# Shaping a nanobody against a deazaflavin-dependent oxidoreductase

The surface this nanobody covers is a short helix with aromatic and small hydrophobic side chains, bordered by arginine-bearing loops and a little of one strand. It belongs to a nitroreductase family deazaflavin-dependent oxidoreductase from Actinomycetota. All structures and binding effects here are model predictions, and none is an experimental finding.

Target sequence: MGKVDAGGKTLRGRTTPLSAGESNRARRFMRRGSAWNVALYRRTKGRLGGKWRVGRTFLRGVPVCLVTTTGRRSGLPRTVPLLRLRDGDDVVIVASQGGMPRHPDWYFNIVANPAVHIEDFGDDFDAVATVADADTRARLWPRLVDMYPGFAMYQARADREIPVVVCRRQEAS

Starting nanobody: QVQLVESGGGLVQVGGSLRLSCVVSGSISSNYLIGWYRQAPGKRREMVADIDFLGNTDYAGSVKGRFTISRDNAKKTSYLQMNNVKPEDTGVYYCRLQEGTSYWGQGTQVTVSS

This is the structural model for those sequences.
Amino acid sequence: MGKVDAGGKTLRGRTTPLSAGESNRARRFMRRGSAWNVALYRRTKGRLGGKWRVGRTFLRGVPVCLVTTTGRRSGLPRTVPLLRLRDGDDVVIVASQGGMPRHPDWYFNIVANPAVHIEDFGDDFDAVATVADADTRARLWPRLVDMYPGFAMYQARADREIPVVVCRRQEAS
Amino acid sequence: QVQLVESGGGLVQVGGSLRLSCVVSGSISSNYLIGWYRQAPGKRREMVADIDFLGNTDYAGSVKGRFTISRDNAKKTSYLQMNNVKPEDTGVYYCRLQEGTSYWGQGTQVTVSS
Repeated sequence: MGKVDAGGKTLRGRTTPLSAGESNRARRFMRRGSAWNVALYRRTKGRLGGKWRVGRTFLRGVPVCLVTTTGRRSGLPRTVPLLRLRDGDDVVIVASQGGMPRHPDWYFNIVANPAVHIEDFGDDFDAVATVADADTRARLWPRLVDMYPGFAMYQARADREIPVVVCRRQEAS
Repeated sequence: QVQLVESGGGLVQVGGSLRLSCVVSGSISSNYLIGWYRQAPGKRREMVADIDFLGNTDYAGSVKGRFTISRDNAKKTSYLQMNNVKPEDTGVYYCRLQEGTSYWGQGTQVTVSS
């Protein structure tokens, strides 16, 4: 299995072992109990369950926050753990589901209702989620790829540009 | 005020095609989620398809590959192209716009006959 060029070139054929391993870990993370991971995250303020450790990022760990959206069909709260980058007081997340061709449900939920709640290592706040425009995305994408190189591979495989979402802190009323 | 007006419903033969339109009027940005829902008699209203302002789509499994949602932001119009229709596609089809607040059209009847 040859190495895959992560520099934005279109990938051909089967994925690399790192790519397959990262996909499998993403599925196990979600399947093994999003509910248990969320509870553990909340109880420990992210000390446990707050790092995503796969492949080249295993030792460093990619930071995870909890994002609660309003389900666009149900109107009920939906909490998901997501890889996040901090940009000042803002929380930046990526609408990728481990390189899957379909955007995740939480993405459509935030388009339907941009009001979200963020829990980020004990920093808990309400935010307004906005899909980044081209200039904002261009600024954030290199930092997202530096944090998690897998995003570059996901973008190379995607038929459409993967959305970047900026969650801006809202003051408590 | 935001208003939604659906059109294009009617009678269609099994295996046929029909195109629904939803025109959005009122003062609103384009940064909304627009979708199509349907309700058969005696059943819950269910999502058929969603589309965001960037063209990202999501479909119910029962219509994937047969229905296509699209939107023209300049015309403030969403379309649902229904191909290879089946009897179970019969129902009232509603346009829905979501931008924190949810708005519904009045619905348009689609009846699939054999």

Residues are numbered sequentially along each chain, without an antibody numbering scheme. Every substitution is made in the binder, and each variant is compared with the template, the best design up to that point.

## CDR3 and CDR1 beside target A112

The predicted outcome of Q98Y is a large loss of binding. In the template, Q98 of CDR3 hydrogen-bonds to the backbone of target R72 and rests against target A112. The variant has no reliable placement, so its contacts are unknown, but a rigid ring is plausibly a poor stand-in for a slender amide.

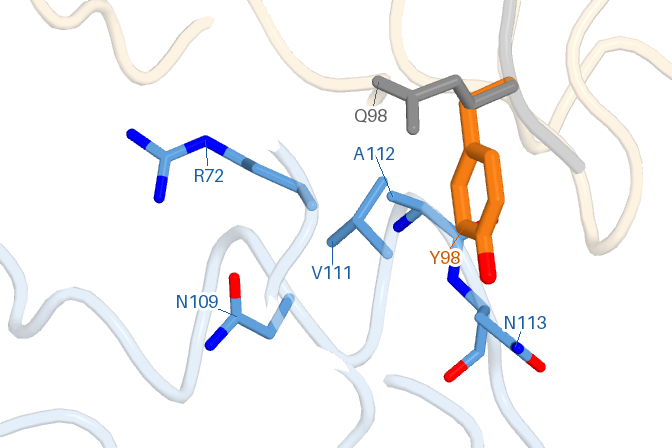
Q98Y overlaid on the template's pose near target R72, V111 and A112, with the old side chain gray, the new one orange and target residues blue. Each close-up shows one of several predicted models, with close polar atoms joined by dashes; the text goes by what most predictions agree on, which may be fewer bonds.

Were the binder to take on L33Y, the expected result would be much weaker binding. L33 of CDR1 sits against target V111 and A112, a natural hydrophobic match. With tyrosine the complex cannot be modelled with confidence, perhaps because the site needs leucine's particular shape.

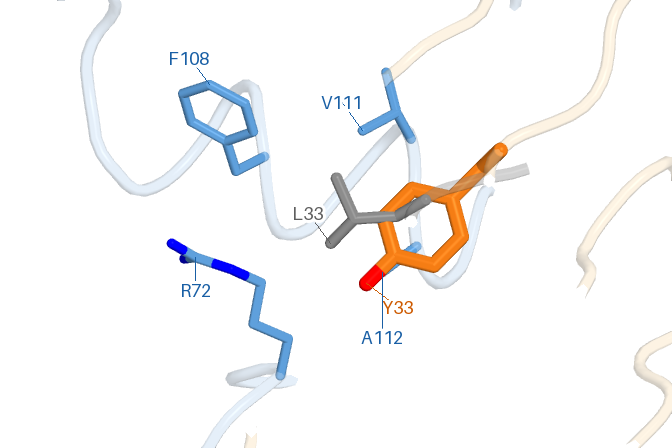
L33Y with target R72, F108, V111 and A112.

## CDR2 along target Y107 and F108

L54W is predicted to make a far poorer binder than the template. Tryptophan keeps the backbone hydrogen bond from position 54 to target R160 and adds contact with target V131, but the binder's F53 loses its own hold on V131. The new ring seems to gain its contact at its neighbor's expense.

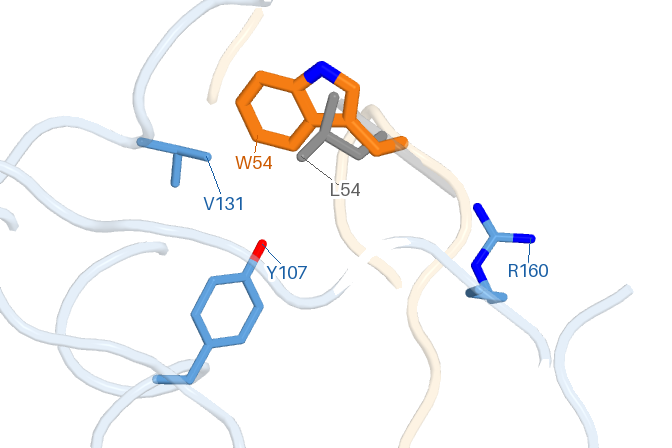
L54W with target Y107, V131 and R160.

The L54Q variant is expected to lose affinity. The backbone bond to target R160 disappears, and glutamine only grazes target Y107 and V131. Both replacements suggest that leucine helps seat this stretch of CDR2, even though its own bond uses the main chain.

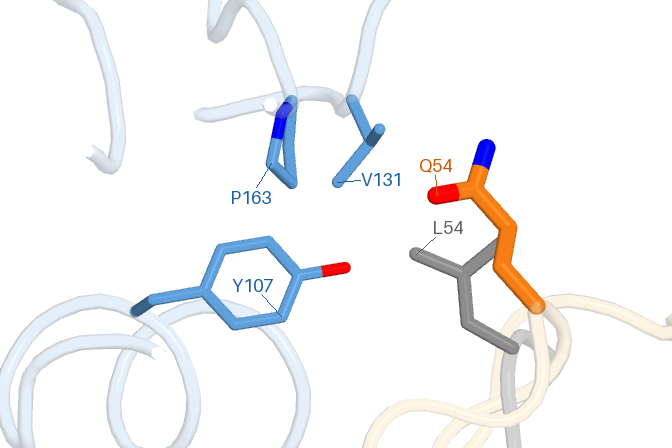
L54Q with target Y107, V131 and P163.

D52Y is computed to be strongly unfavorable. The template's D52 accepts a hydrogen bond from target Y107 and nestles against that ring and target V111. No dependable pose emerges for the variant; tyrosine probably cannot fit where the short carboxylate does.

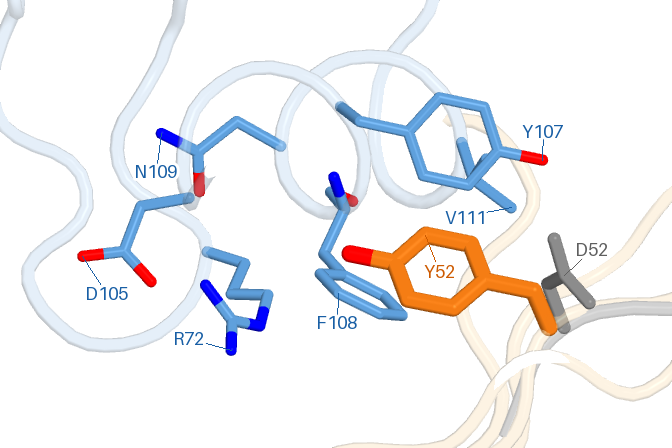
D52Y overlaid on the template's pose near target Y107, F108 and V111.

The T57A change helps predicted binding, and this variant becomes the template. Threonine and alanine both make only glancing contact with target F108, so their contacts do not explain the gain. A smaller side chain may let CDR2 settle more comfortably.

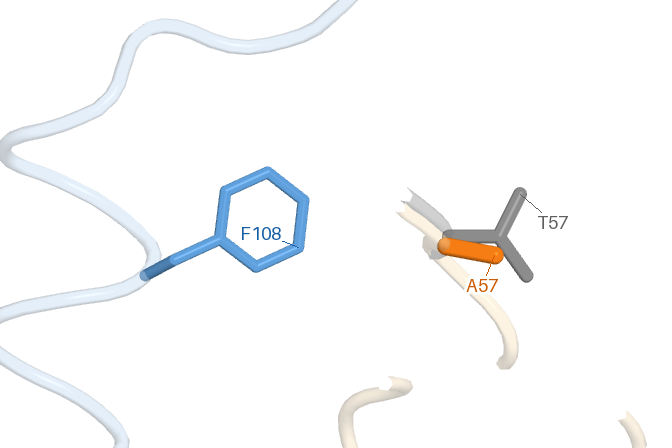
T57A with target F108.

The modelled outcome of A57F is a loss of binding, so alanine stays. Phenylalanine still only brushes target F108, with no real ring stacking. The neighboring binder residue D58 also loses a salt bridge it makes to target R73 in the current template. Extra bulk here appears to buy nothing.

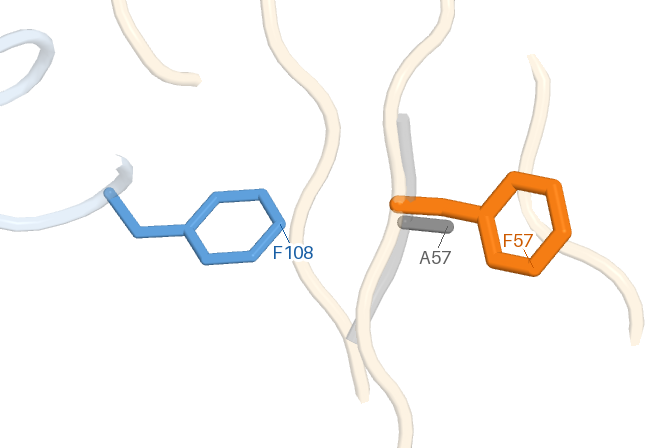
A57F with target F108.

## Around target R72 and A112

With Q98R, the predicted result is a steep drop in binding. The model finds no convincing arrangement to replace glutamine's contacts with the target's R72 backbone and A112. Arginine would bring positive charge near R72, but since neutral tyrosine also fares badly, size and hydrogen-bond geometry are the likelier shared explanation.

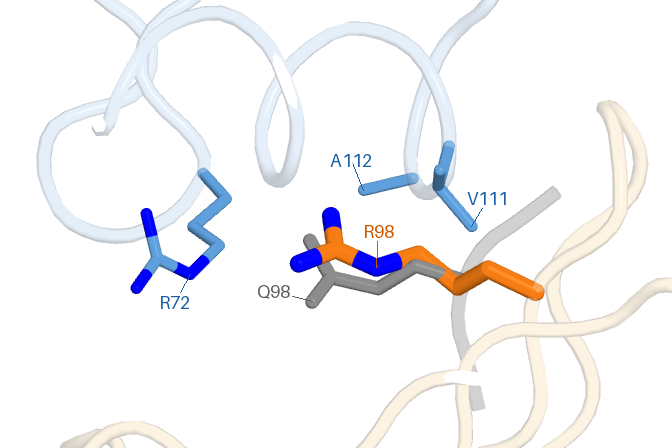
Q98R with target R72, V111 and A112.

D58S is likely on par with the template in predicted binding, and is not carried forward. D58 in CDR2 forms salt bridges with target R72 and R73 and lies against target F108, but it is also near the negatively charged target D105. Serine keeps the F108 contact and hydrogen-bonds to R72. Relief from repulsion may offset the lost salt bridges.

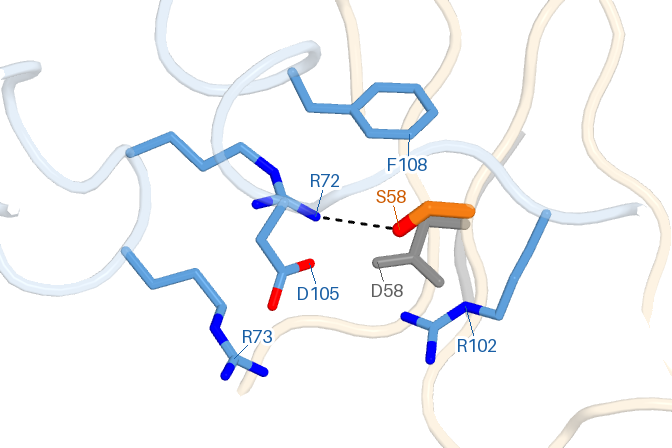
D58S with target R72, R73, R102, D105 and F108.

The L33F variant is predicted to lose much of its affinity. Leucine's fit against target V111 and A112 gives way to an uncertain pose. Phenylalanine lacks tyrosine's hydroxyl, so that polar group alone is unlikely to account for the L33Y result.

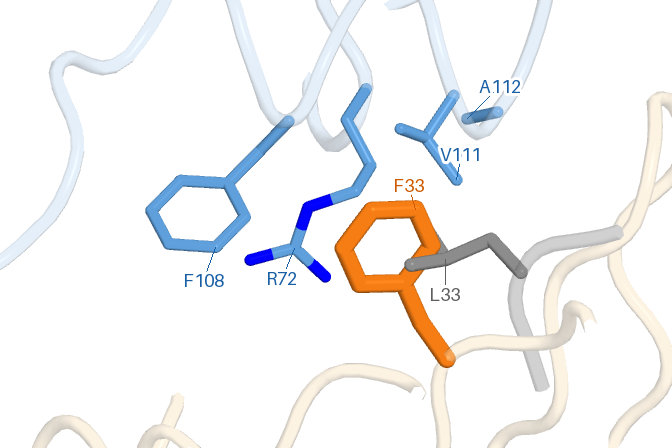
L33F with target R72, F108, V111 and A112.

G100H is unfavorable in the model. Histidine preserves the main-chain hydrogen bond between this CDR3 position and target A112, so the contacts leave the loss unexplained. Glycine allows backbone angles that other residues find costly, which may matter in this loop.

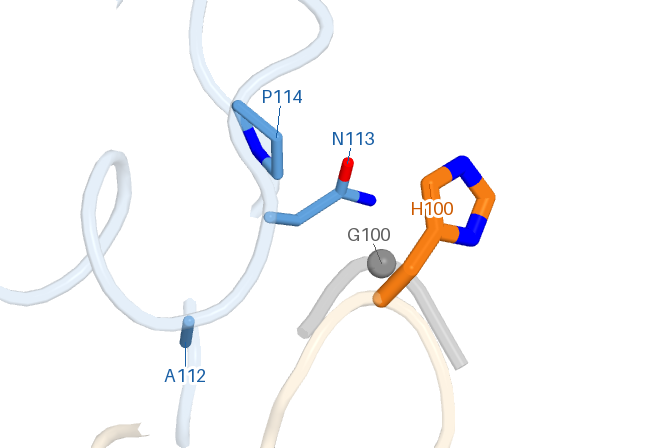
G100H with target A112, N113 and P114.

The L33I change badly hurts predicted binding. Isoleucine matches leucine in size and hydrophobicity, yet the variant cannot be placed reliably against target V111 and A112. It branches closer to the backbone, and together with the aromatic variants this points to a need for leucine's exact shape.

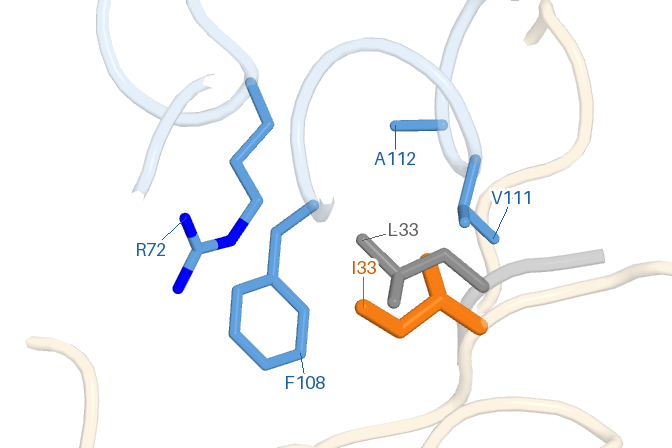
L33I with target R72, F108, V111 and A112.

## CDR1 near target V111

The expected outcome of N31Y is a large loss of binding. N31 has only slight contact with target V111, and the variant yields no trustworthy pose. So little contact cannot explain so large an effect; asparagine may instead support the conformation of CDR1.

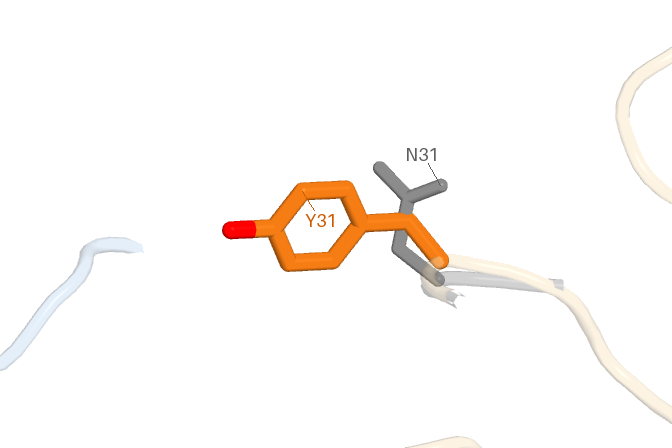
N31Y overlaid on the template's pose, with no target residue close enough to be drawn.

Were the binder to take on Y32W, predicted binding would weaken. Tyrosine and tryptophan both merely skim target V111. The larger ring gains no useful contact, and the interface offers no clear reason for the decline.

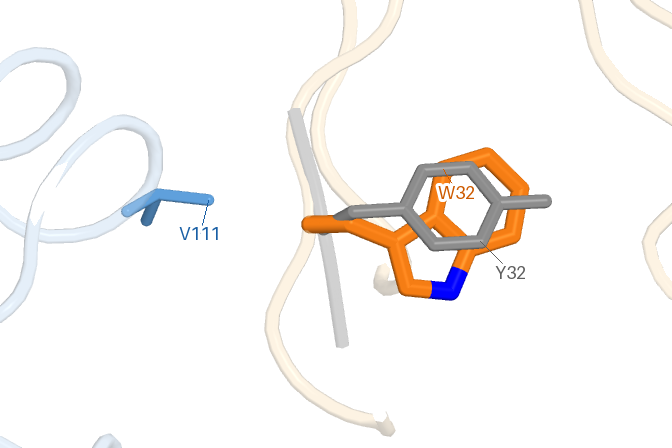
Y32W with target V111.

## CDR2 and CDR3 among the target's loops

D58E likely makes a much poorer binder than the template, according to the model. Glutamate still lies against target F108, but it pairs with target R102 in place of R72 and R73. Serine is tolerated here and keeps a bond to R72, so a short side chain that engages R72 seems to matter more than negative charge.

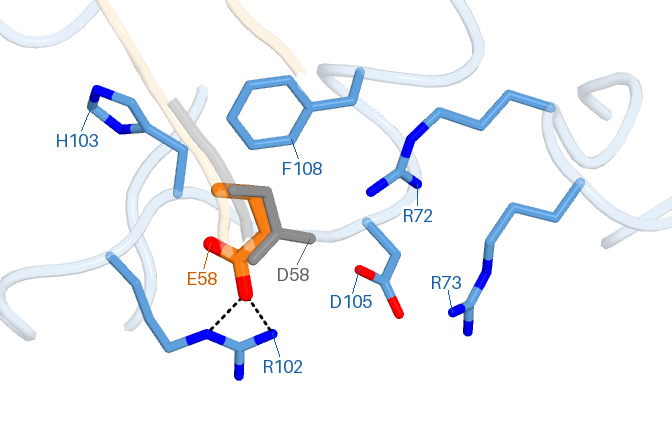
D58E with target R72, R73, R102, D105 and F108.

The G55W variant is computed to lose affinity. G55 in CDR2 hardly meets target R160, whereas tryptophan at this position makes a backbone hydrogen bond to it. The added bond does not deliver a gain, possibly because replacing glycine strains the turn.

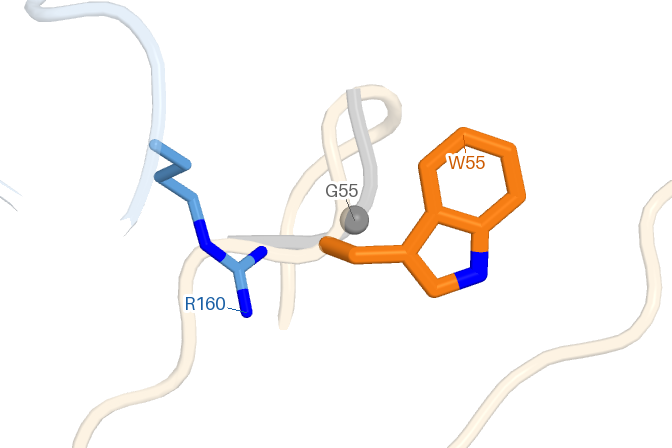
G55W with target R160.

E99R is predicted to be favorable, and the variant becomes the template. This CDR3 position keeps its main-chain hydrogen bond to target A112, and arginine adds contact with target P114. Its long aliphatic stem suits a proline ring, which may explain the gain, though the charge reversal could also contribute. The binder's D58 loses its bridge to target R73, as it does with A57F, so that bridge appears dispensable.

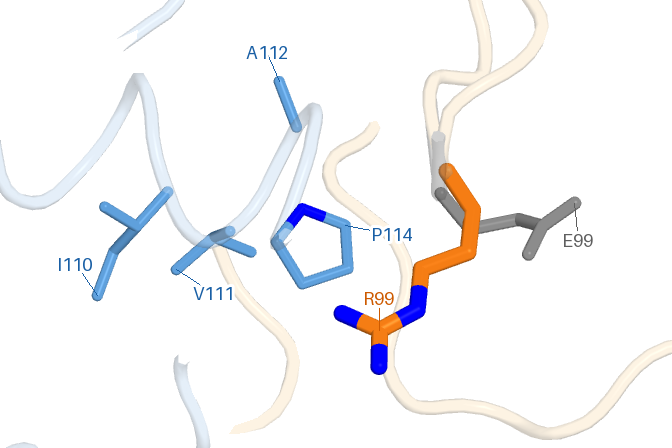
E99R with target I110, V111, A112 and P114.

## The whole interface

The best design carries T57A and E99R. It has a confidently modelled interface and is predicted to bind far better than the starting nanobody.

Final sequence: QVQLVESGGGLVQVGGSLRLSCVVSGSISSNYLIGWYRQAPGKRREMVADIDFLGNADYAGSVKGRFTISRDNAKKTSYLQMNNVKPEDTGVYYCRLQRGTSYWGQGTQVTVSS

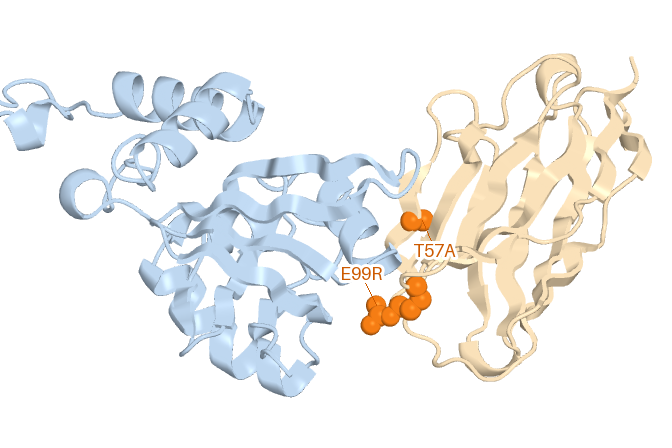
The final complex, with the target pale blue, the binder pale orange and the side chains that differ from the start shown as orange spheres.

Against the target's helix, the predictions favor a close fit: leucine at binder position 33 on V111 and A112, and a short aspartate at 52 bonded to Y107. In CDR2 they favor leucine at 54, with the binder's F53 left in contact with target V131. The binder's N56, never varied, hydrogen-bonds to target H103, Y107 and R160.

Target R72 draws polar partners. Binder D50 and D58 pair with its charge, while binder R96 and Q98 bond to its backbone; D50 and R96 are untested. The predictions favor glutamine at 98 and a short aspartate or serine at 58. Binder positions 99 and 100 hold target A112 through main-chain bonds, with arginine preferred at 99, where it reaches target P114, and glycine at 100.

At the margins, the predictions favor alanine at binder position 57 and the original N31, Y32 and G55. They argue against lengthening the acid at 58, swapping L33 even for its isomer, and introducing larger aromatic side chains, which lower predicted binding at every position where they are tried.